# Side-chain substitutions in a minibinder against an anti-sigma factor antagonist

The starting design is a 68-residue helical minibinder that rests its first and third helices against an anti-sigma factor antagonist from Phycisphaerae. All structures and binding outcomes here come from computation, not experiment.

Target sequence (possibly one domain of the protein): MSEETSVIKISEDGDVKKVAFSQPNIIDETTIHQIGKDVLALIDGFERPKLLISFHGVQHMSSAALGVLITCHNRVRVKNGQLYLCDISKQIFEIFKITKLNKMFQIVDTTDVAMKSFK

Starting binder: DNDERMFNIFQEFLKALIKLLYDGSEEDLEEFEKQLERMKDEVDKEDHEDLKEMYEAALEFVKKRKAQ

Predicted structure:
């Protein structure tokens, strides 16, 4: 059963936790930090977490959102988990390339590809 | 605190990059170049390999944007 907040949707597929966004533009930094808290709590609830974050429909990504993603990456790694990102638009992917975050994150095209990548 | 300072520098760099990519004005480019100089100063001081890679990629992006 997925749980929906005003900004994110959390669902499960097997032992994989899936996070998707309900809105194309997440501008408010307080909301972004709350999203971070929610996703970190999700990560902390499992041993060796498997997390997929889908950016389907997301048109703008703020600097605060990228900071949250880095924090999530680090927390998943400390717990020997796996994190995949998918459905990233070309414009947003340019941000990842310039920041070299495309080397830090495991980025695939779609949810289906990501699901096949989890061990 | 060095971690907080690095986070702030990274956040300002990202903010300027995002604004340049979406709006693309000459003022946005000037602001992005300002943030690149700030990042260069930190790279030179602390030998942060991750920041160095970002700095070099950002310089290449600016070079390509200015090239014909």
């Amino acid at each position: 059963m997925s749980e929906e907040t005003s900004v994110i949707k959390i669902s499960e597929d097997g032992d994989v936790k899936k996070v998707a966004f309900s809105q194309p533009n997440i501008i408010d930094e307080t909301t972004i930090h709350q999203i971070g808290k929610d996703v970190l709590a999700l990560i902390d609830g499992f041993e060796r977490p498997k997390l997929l974050i889908s950016f389907h429909g997301v048109q703008h990504m703020s600097s605060a959102a990228l900071g949250v993603l880095i924090t999530c990456h680090n927390r998943v790694r400390v717990k020997n988990g796996q994190l995949y990102l998918c459905d990233i638009s070309k414009q947003i992917f340019e941000i990842f390339k310039i920041t070299k975050l495309n080397k830090m994150f495991q980025i695939v095209d779609t949810t289906d590809v990501a699901m096949k990548s989890f061990k | 605190d060095n971690d907080e300072r690095m986070f702030n520098i990274f956040q300002e760099f990202l903010k300027a990059l995002i604004k340049l990519l979406y709006d693309g004005s000459e003022e946005d480019l000037e602001e992005f170049e300002k943030q690149l100089e700030r990042m260069k100063d930190e790279v030179d001081k602390e030998d942060h390999e991750d920041l160095k890679e970002m700095y070099e990629a950002a310089l290449e992006f600016v070079k390509k944007r200015k090239a014909q």

On binder helix 1, Phe10 meets target Ile70, Leu14 covers target Ser63, Leu66 and Thr99, and Leu17 lies against target Ile95 and Ile98. Binder Ile18, Leu21 and Tyr22 extend this surface toward the target's Gln59–Ser62 loop and Gln91. On helix 3, binder Met54, Ala57 and Phe61 contact target Thr99, Lys100 and Ile98, respectively.

Each variant carries substitutions in the binder and is compared with the parent sequence, the best design up to that point.

## 1. Positions 10, 15, 18 and 57

This variant has tyrosine in place of Phe10, arginine in place of Lys15, aspartate in place of Ile18 and leucine in place of Ala57. It underperforms in silico and yields no reliable binding pose. Ile18 lies against target Ser62, Ser63 and Ile95 in the parent, so burying a charge there is a plausible cause, though no substitution is isolated.

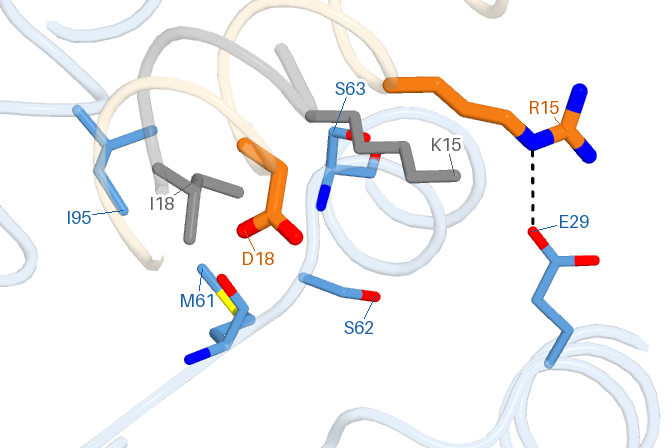
Aspartate in place of Ile18 and arginine in place of Lys15 near target Ser62, Ser63 and Ile95, with old side chains gray, new ones orange and target residues blue. Dashes in these pictures mark polar contacts in a single prediction; only those that persist from model to model count as bonds in the text.

## 2. Positions 15 and 54

With glycine in place of Lys15 and tryptophan in place of Met54, the modelled interaction gets weaker. The complex cannot be placed with confidence. Tryptophan may be too bulky where Met54 meets target Thr99. Lys15 only grazes target Ser63, but glycine could destabilize helix 1.

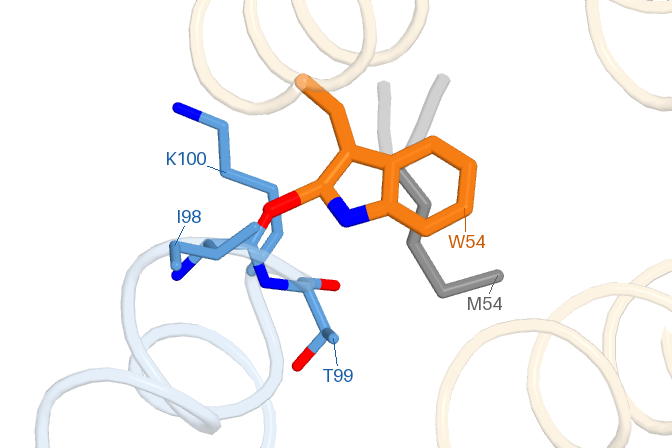
Tryptophan in place of Met54, with target Ile98, Thr99 and Lys100.

## 3. Positions 22 and 53

Phenylalanine in place of Tyr22 and glutamine in place of Glu53 leave the modelled interaction about the same. The ring keeps its contacts with target His60 and Gln91 but loses the hydrogen bond to the backbone of target Gln59, suggesting that the hydroxyl is dispensable. Position 53 remains at the fringe of target Lys100 and Lys103.

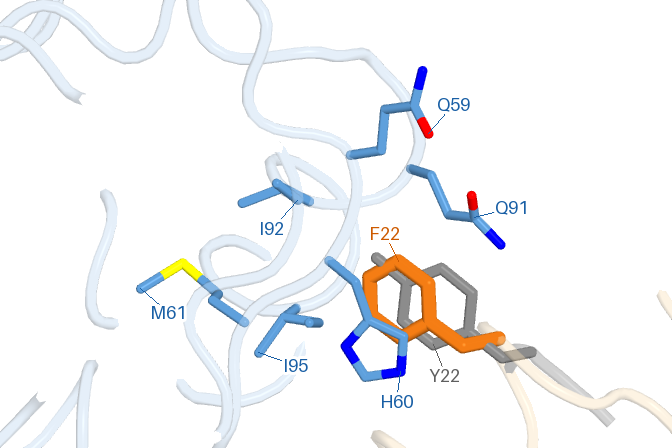
Phenylalanine in place of Tyr22, with target Gln59, His60 and Gln91.

## 4. Position 11

Methionine in place of Gln11 outperforms the parent in silico. Glutamine only brushes target Ser63 and Gly67, whereas methionine settles against Ser63. A flexible nonpolar chain probably covers this small residue at a lower desolvation cost than an amide. Met11 joins the parent sequence.

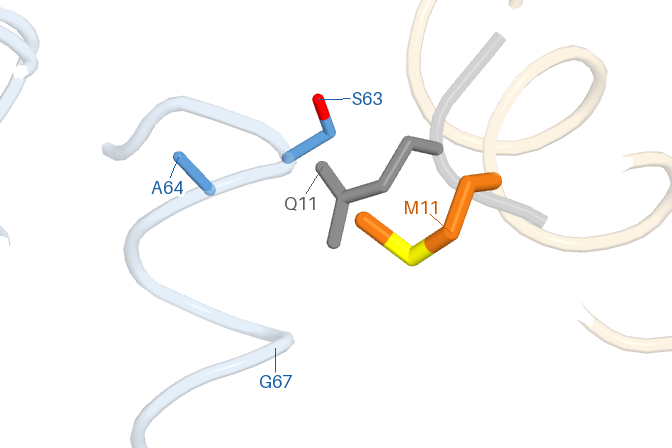
Methionine in place of Gln11, with target Ser63, Ala64 and Gly67.

## 5. Positions 21, 22, 23 and 58

The variant carries valine in place of Leu21, phenylalanine in place of Tyr22, asparagine in place of Asp23 and glycine in place of Ala58. The modelled interaction gets much stronger.

Val21 retains the backbone hydrogen bond to target Gln91 and the contact with Ile95, and now also lies against Gln91. Phe22 gives up the bond to target Gln59 but adds Ile95. Asn23 has no persistent contact, and Gly58 remains marginal to target Ile98. Elsewhere, binder Phe13 reaches target Thr99, and binder Ala57 reaches target Ile98.

Smaller side chains may let the helices seat more closely, but no single substitution can be credited. All four are carried forward.

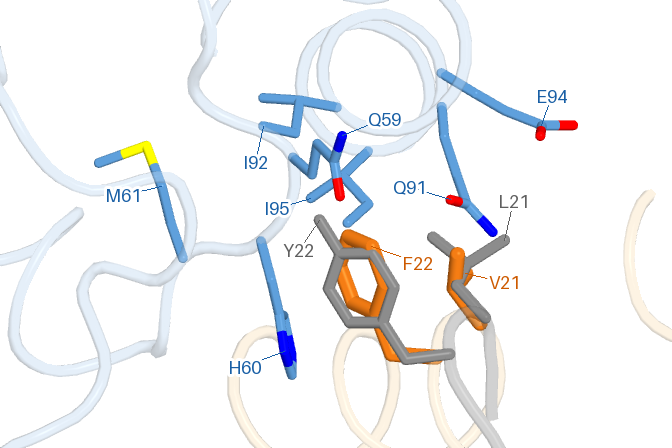
Phenylalanine in place of Tyr22 and valine in place of Leu21, with target His60, Gln91 and Ile95.

## 6. Positions 13 and 22

Leucine in place of Phe13, together with glutamine in place of Phe22, makes the modelled interaction much weaker. Leu13 loses the ring's contacts with target Ile98 and Thr99, and Gln22 keeps target His60 but loses Gln91 and Ile95. Binder Phe10 also leaves target Ile70. Both replacements appear to give up useful nonpolar coverage.

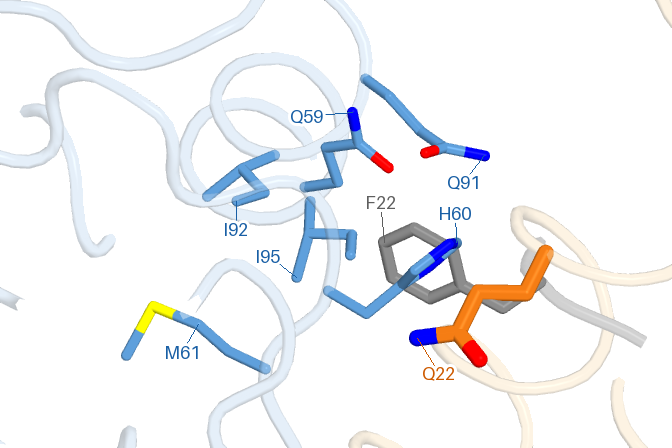
Glutamine in place of Phe22, with target His60, Gln91 and Ile95.

## 7. Positions 22 and 61

A variant with methionine in place of Phe22 and leucine in place of Phe61 underperforms badly in silico. No dependable pose emerges. The parent's rings cover target His60, Gln91 and Ile95 from position 22, and Ile98 from position 61. Both replacements are hydrophobic, so ring shape or size may matter at one or both sites.

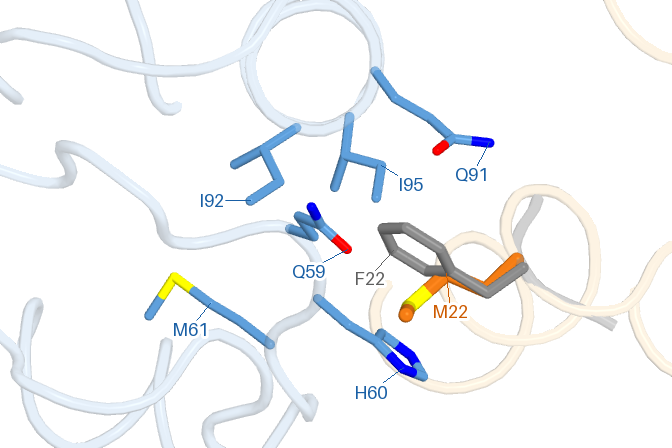
Methionine in place of Phe22, laid onto the parent's pose near target His60, Gln91 and Ile95.

## 8. Positions 15 and 57

With alanine in place of Lys15 and aspartate in place of Ala57, the modelled interaction gets stronger. Asp57 keeps the contact with target Ile98 and forms a salt bridge with target Lys100, while binder Asp50 pairs with target Lys103. Ala15 makes less contact with target Ser63 than lysine did, and binder Val21 loses its hydrogen bond to target Gln91.

Charge pairing with the target's lysines is a likely explanation, although helix-favoring alanine may contribute. Both substitutions enter the parent sequence.

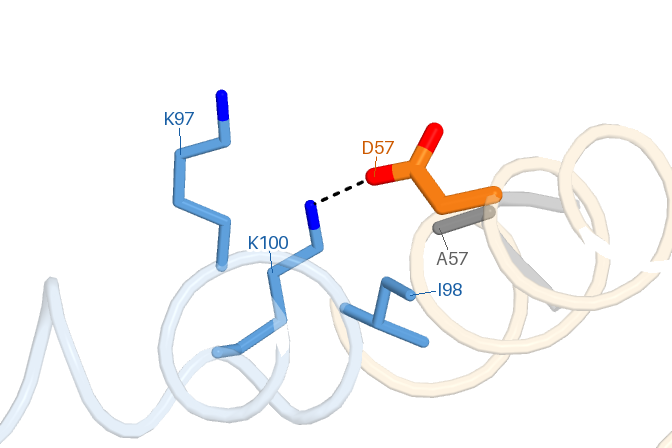
Aspartate in place of Ala57, with target Lys97, Ile98 and Lys100.

## 9. Positions 10, 13, 17 and 18

Here the binder has glutamate in place of Phe10, tyrosine in place of Phe13, methionine in place of Leu17 and valine in place of Ile18. It falls far below the parent in silico, with no trustworthy pose. Phe10 by now rests on target Thr99 and Leu101, a poor setting for a carboxylate. The other substitutions disturb the surface over target Ile95 and Ile98, so the cause may be shared.

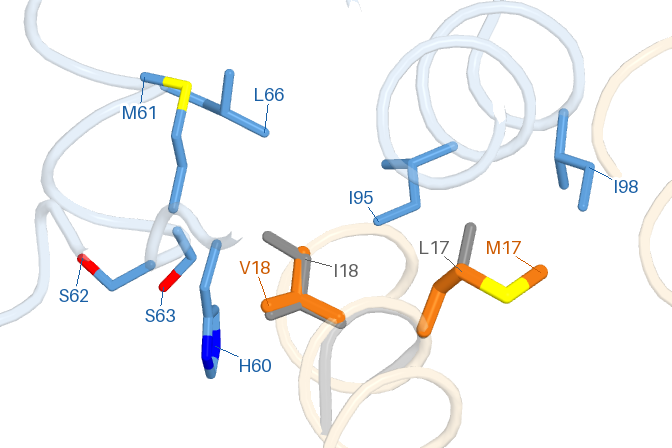
Valine in place of Ile18 and methionine in place of Leu17, laid onto the parent's pose near target Ser63, Ile95 and Ile98.

## 10. Positions 10, 13, 15 and 17

Methionine in place of Phe10, lysine in place of Phe13, valine in place of Ala15 and glutamine in place of Leu17 sharply weaken the modelled interaction. The binder's placement becomes uncertain. Lys13 and Gln17 put charged and polar groups where hydrophobic side chains covered target Ile95, Ile98 and Thr99. That mismatch is plausible but cannot be separated from the other substitutions.

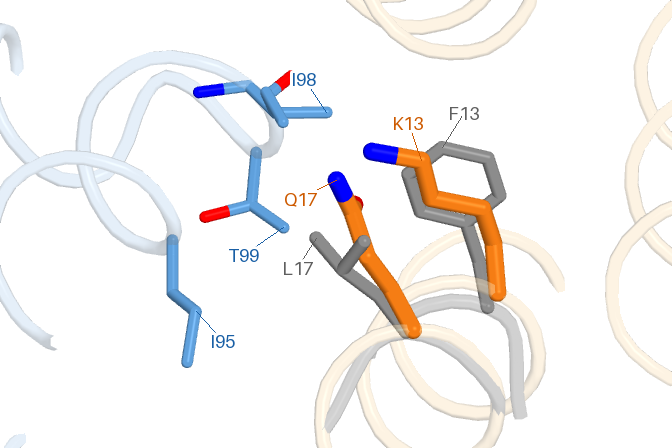
Glutamine in place of Leu17 and lysine in place of Phe13, laid onto the parent's pose near target Ile95, Ile98 and Thr99.

## 11. Positions 13, 15, 57 and 61

This variant combines leucine in place of Phe13, asparagine in place of Ala15, asparagine in place of Asp57 and glutamate in place of Phe61. It underperforms in silico by a wide margin.

Leu13 again loses target Ile98 and Thr99, while Asn15 stays peripheral. Asn57 trades the salt bridge to target Lys100 for hydrogen bonds to the backbone of target Lys97 and Ile98. Glu61 still touches target Ile98 but brings a like charge close to target Glu94. Binder Glu53 picks up target Lys100, and binder Asp50 loses target Lys103. The new polar contacts apparently cannot offset the lost packing and probable repulsion.

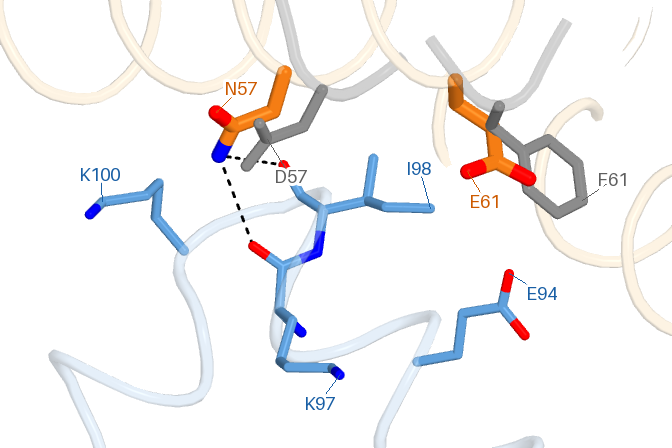
Asparagine in place of Asp57 and glutamate in place of Phe61, with target Glu94, Lys97, Ile98 and Lys100.

## 12. Position 64

Arginine in place of Lys64 performs on a par with the parent in silico. It forms a salt bridge with target Glu94, where lysine had no lasting contact. An ion pair at the rim may barely repay the cost of displacing water. The parent keeps Lys64.

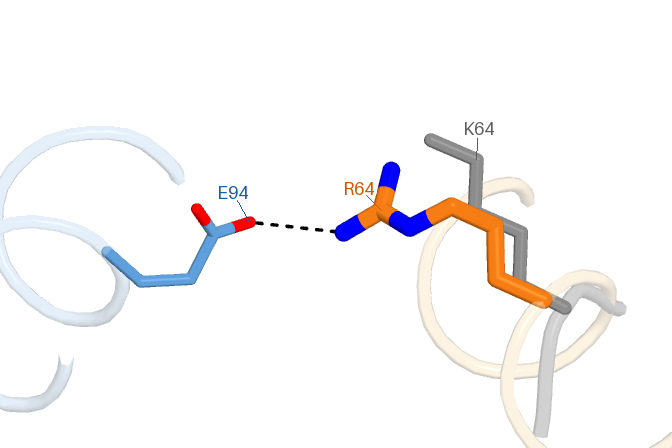
Arginine in place of Lys64, with target Glu94.

## 13. Positions 14, 15, 17 and 22

With methionine in place of Leu14, serine in place of Ala15, tryptophan in place of Leu17 and leucine in place of Phe22, the modelled interaction gets far weaker.

The pose shifts. Met14 moves from target Ser63 and Leu66 to Ile70, Thr99 and Leu101, and Trp17 leaves target Ile95 and Ile98 for Thr99. Leu22 exchanges target His60 and Gln91 for Ser62 and Ser63, while Ser15 stays marginal. Binder Phe7 and Phe10 find new partners, but Phe10 loses its former ones and Phe13 leaves target Ile98. The bulk of tryptophan may be pushing helix 1 out of register.

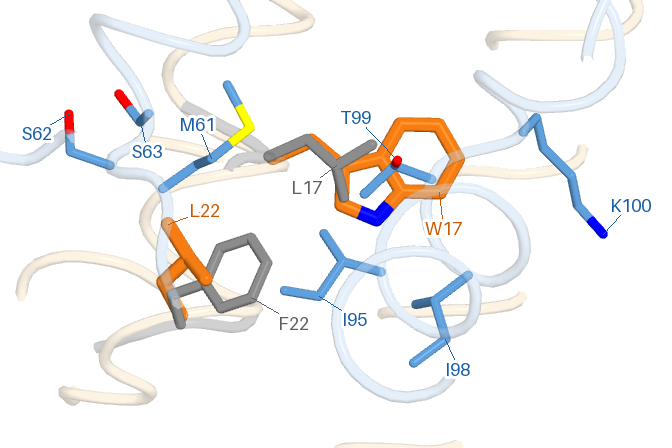
Leucine in place of Phe22 and tryptophan in place of Leu17, with the parent laid onto the new pose near target Ser63, Ile95 and Thr99.

## 14. Positions 7 and 18

Tryptophan in place of Phe7 and methionine in place of Ile18 produce no clear change in the modelled interaction. Trp7 reaches target Ile70, where phenylalanine had no stable contact. Met18 adds target Met61 and Leu66 to the existing Ser62, Ser63 and Ile95. The contacts do not explain why this wider coverage brings no gain, and neither substitution is kept.

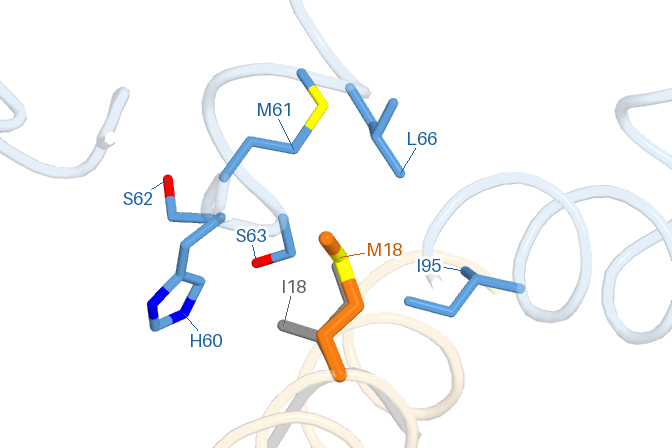
Methionine in place of Ile18, with target Met61, Ser62, Ser63, Leu66 and Ile95.

## 15. Positions 18 and 61

Methionine in place of Ile18, paired with tyrosine in place of Phe61, roughly matches the parent in silico. Met18 makes the same extended contacts, and Tyr61 preserves the ring's contacts with target Glu94 and Ile98. Both substitutions appear tolerated, but the parent sequence stands.

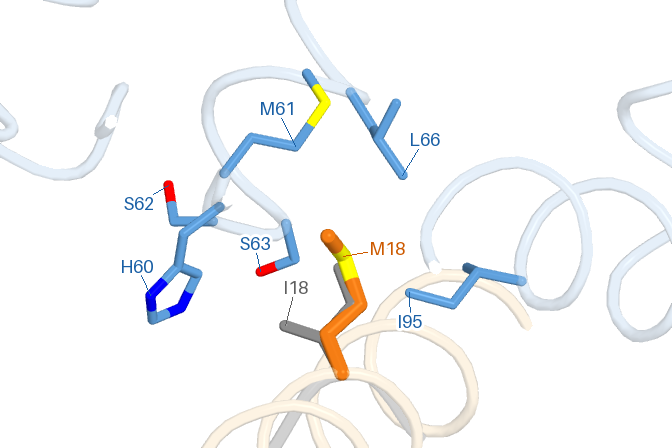
Methionine in place of Ile18, with target Met61, Ser63, Leu66 and Ile95.

## 16. Position 10

Leucine in place of Phe10 makes the modelled interaction much weaker. Leucine does not maintain the contacts with target Thr99 and Leu101. Binder Leu14 shifts from target Ser63 toward Thr99, and binder Ile18 gains target Leu66. This lone substitution suggests that the site needs phenylalanine's reach and flat shape as well as its hydrophobicity.

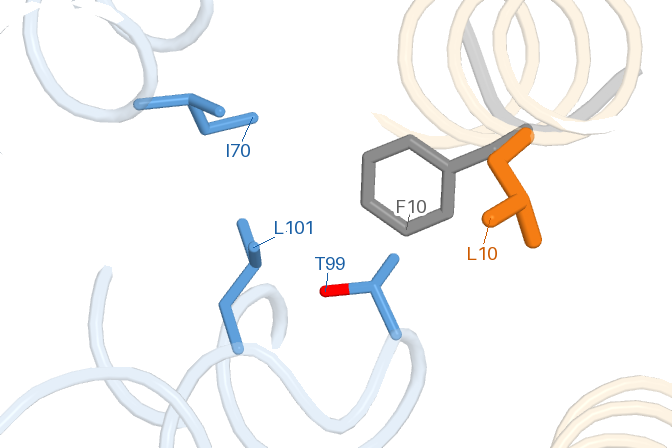
Leucine in place of Phe10, with target Ile70, Thr99 and Leu101.

## 17. Position 17

Phenylalanine in place of Leu17 underperforms the parent heavily in silico. The ring still contacts target Ile95 and Ile98, but its neighbors suffer: binder Phe13 loses target Thr99, Val21 loses target Ile95, and Asp50 loses its salt bridge to target Lys103. Although binder Leu14 gains target Thr99, the larger side chain probably props the surfaces apart, consistent with the shift seen in the Trp17 variant.

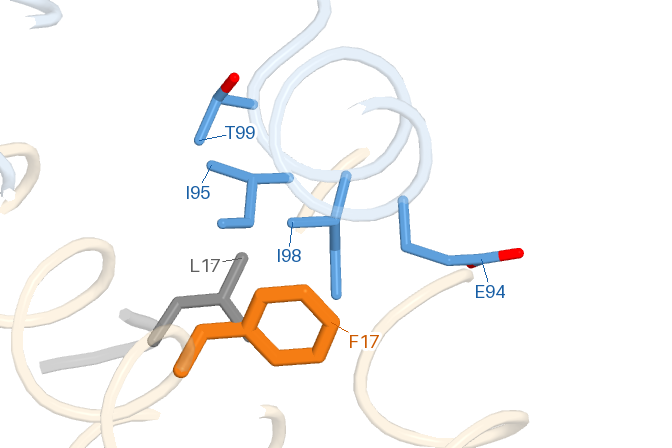
Phenylalanine in place of Leu17, with target Glu94, Ile95, Ile98 and Thr99.

## The best design

Variant 8 is the best overall, with a confidently predicted interface and a modelled interaction far stronger than that of the starting design. It carries Met11, Ala15, Val21, Phe22, Asn23, Asp57 and Gly58.

Final binder: DNDERMFNIFMEFLAALIKLVFNGSEEDLEEFEKQLERMKDEVDKEDHEDLKEMYEDGLEFVKKRKAQ

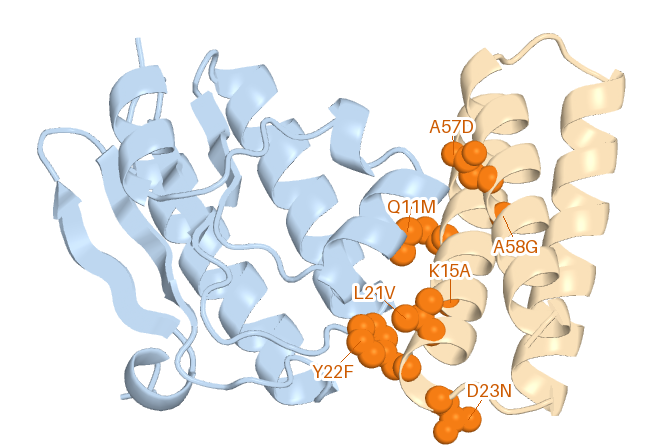
The final complex, with the target pale blue, the binder pale orange and side chains that differ from the start as orange spheres.

## What the target wants from a binder

The predictions favor a closely fitted hydrophobic face on binder helix 1. Single substitutions give the clearest evidence: phenylalanine over leucine at position 10, against target Thr99 and Leu101; leucine over phenylalanine at 17, against target Ile95 and Ile98; and methionine over glutamine at 11, against target Ser63.

Combined substitutions suggest keeping aromatic rings at binder position 13, over target Ile98 and Thr99; at 22, over target His60, Gln91 and Ile95; and at 61, over target Glu94 and Ile98. Leu14, isoleucine or methionine at 18, Val21 and Met54 complete the nonpolar surface. On helix 3, the models favor acidic side chains facing the target's lysines, with Asp57 paired to Lys100, and Asp50 and Glu53 to Lys103.

The predictions argue against charged or polar groups within the hydrophobic face, extra bulk at position 17, loss of the aromatic rings, and an acidic residue beside target Glu94. Extra contacts alone, such as the Arg64 salt bridge, need not improve predicted binding.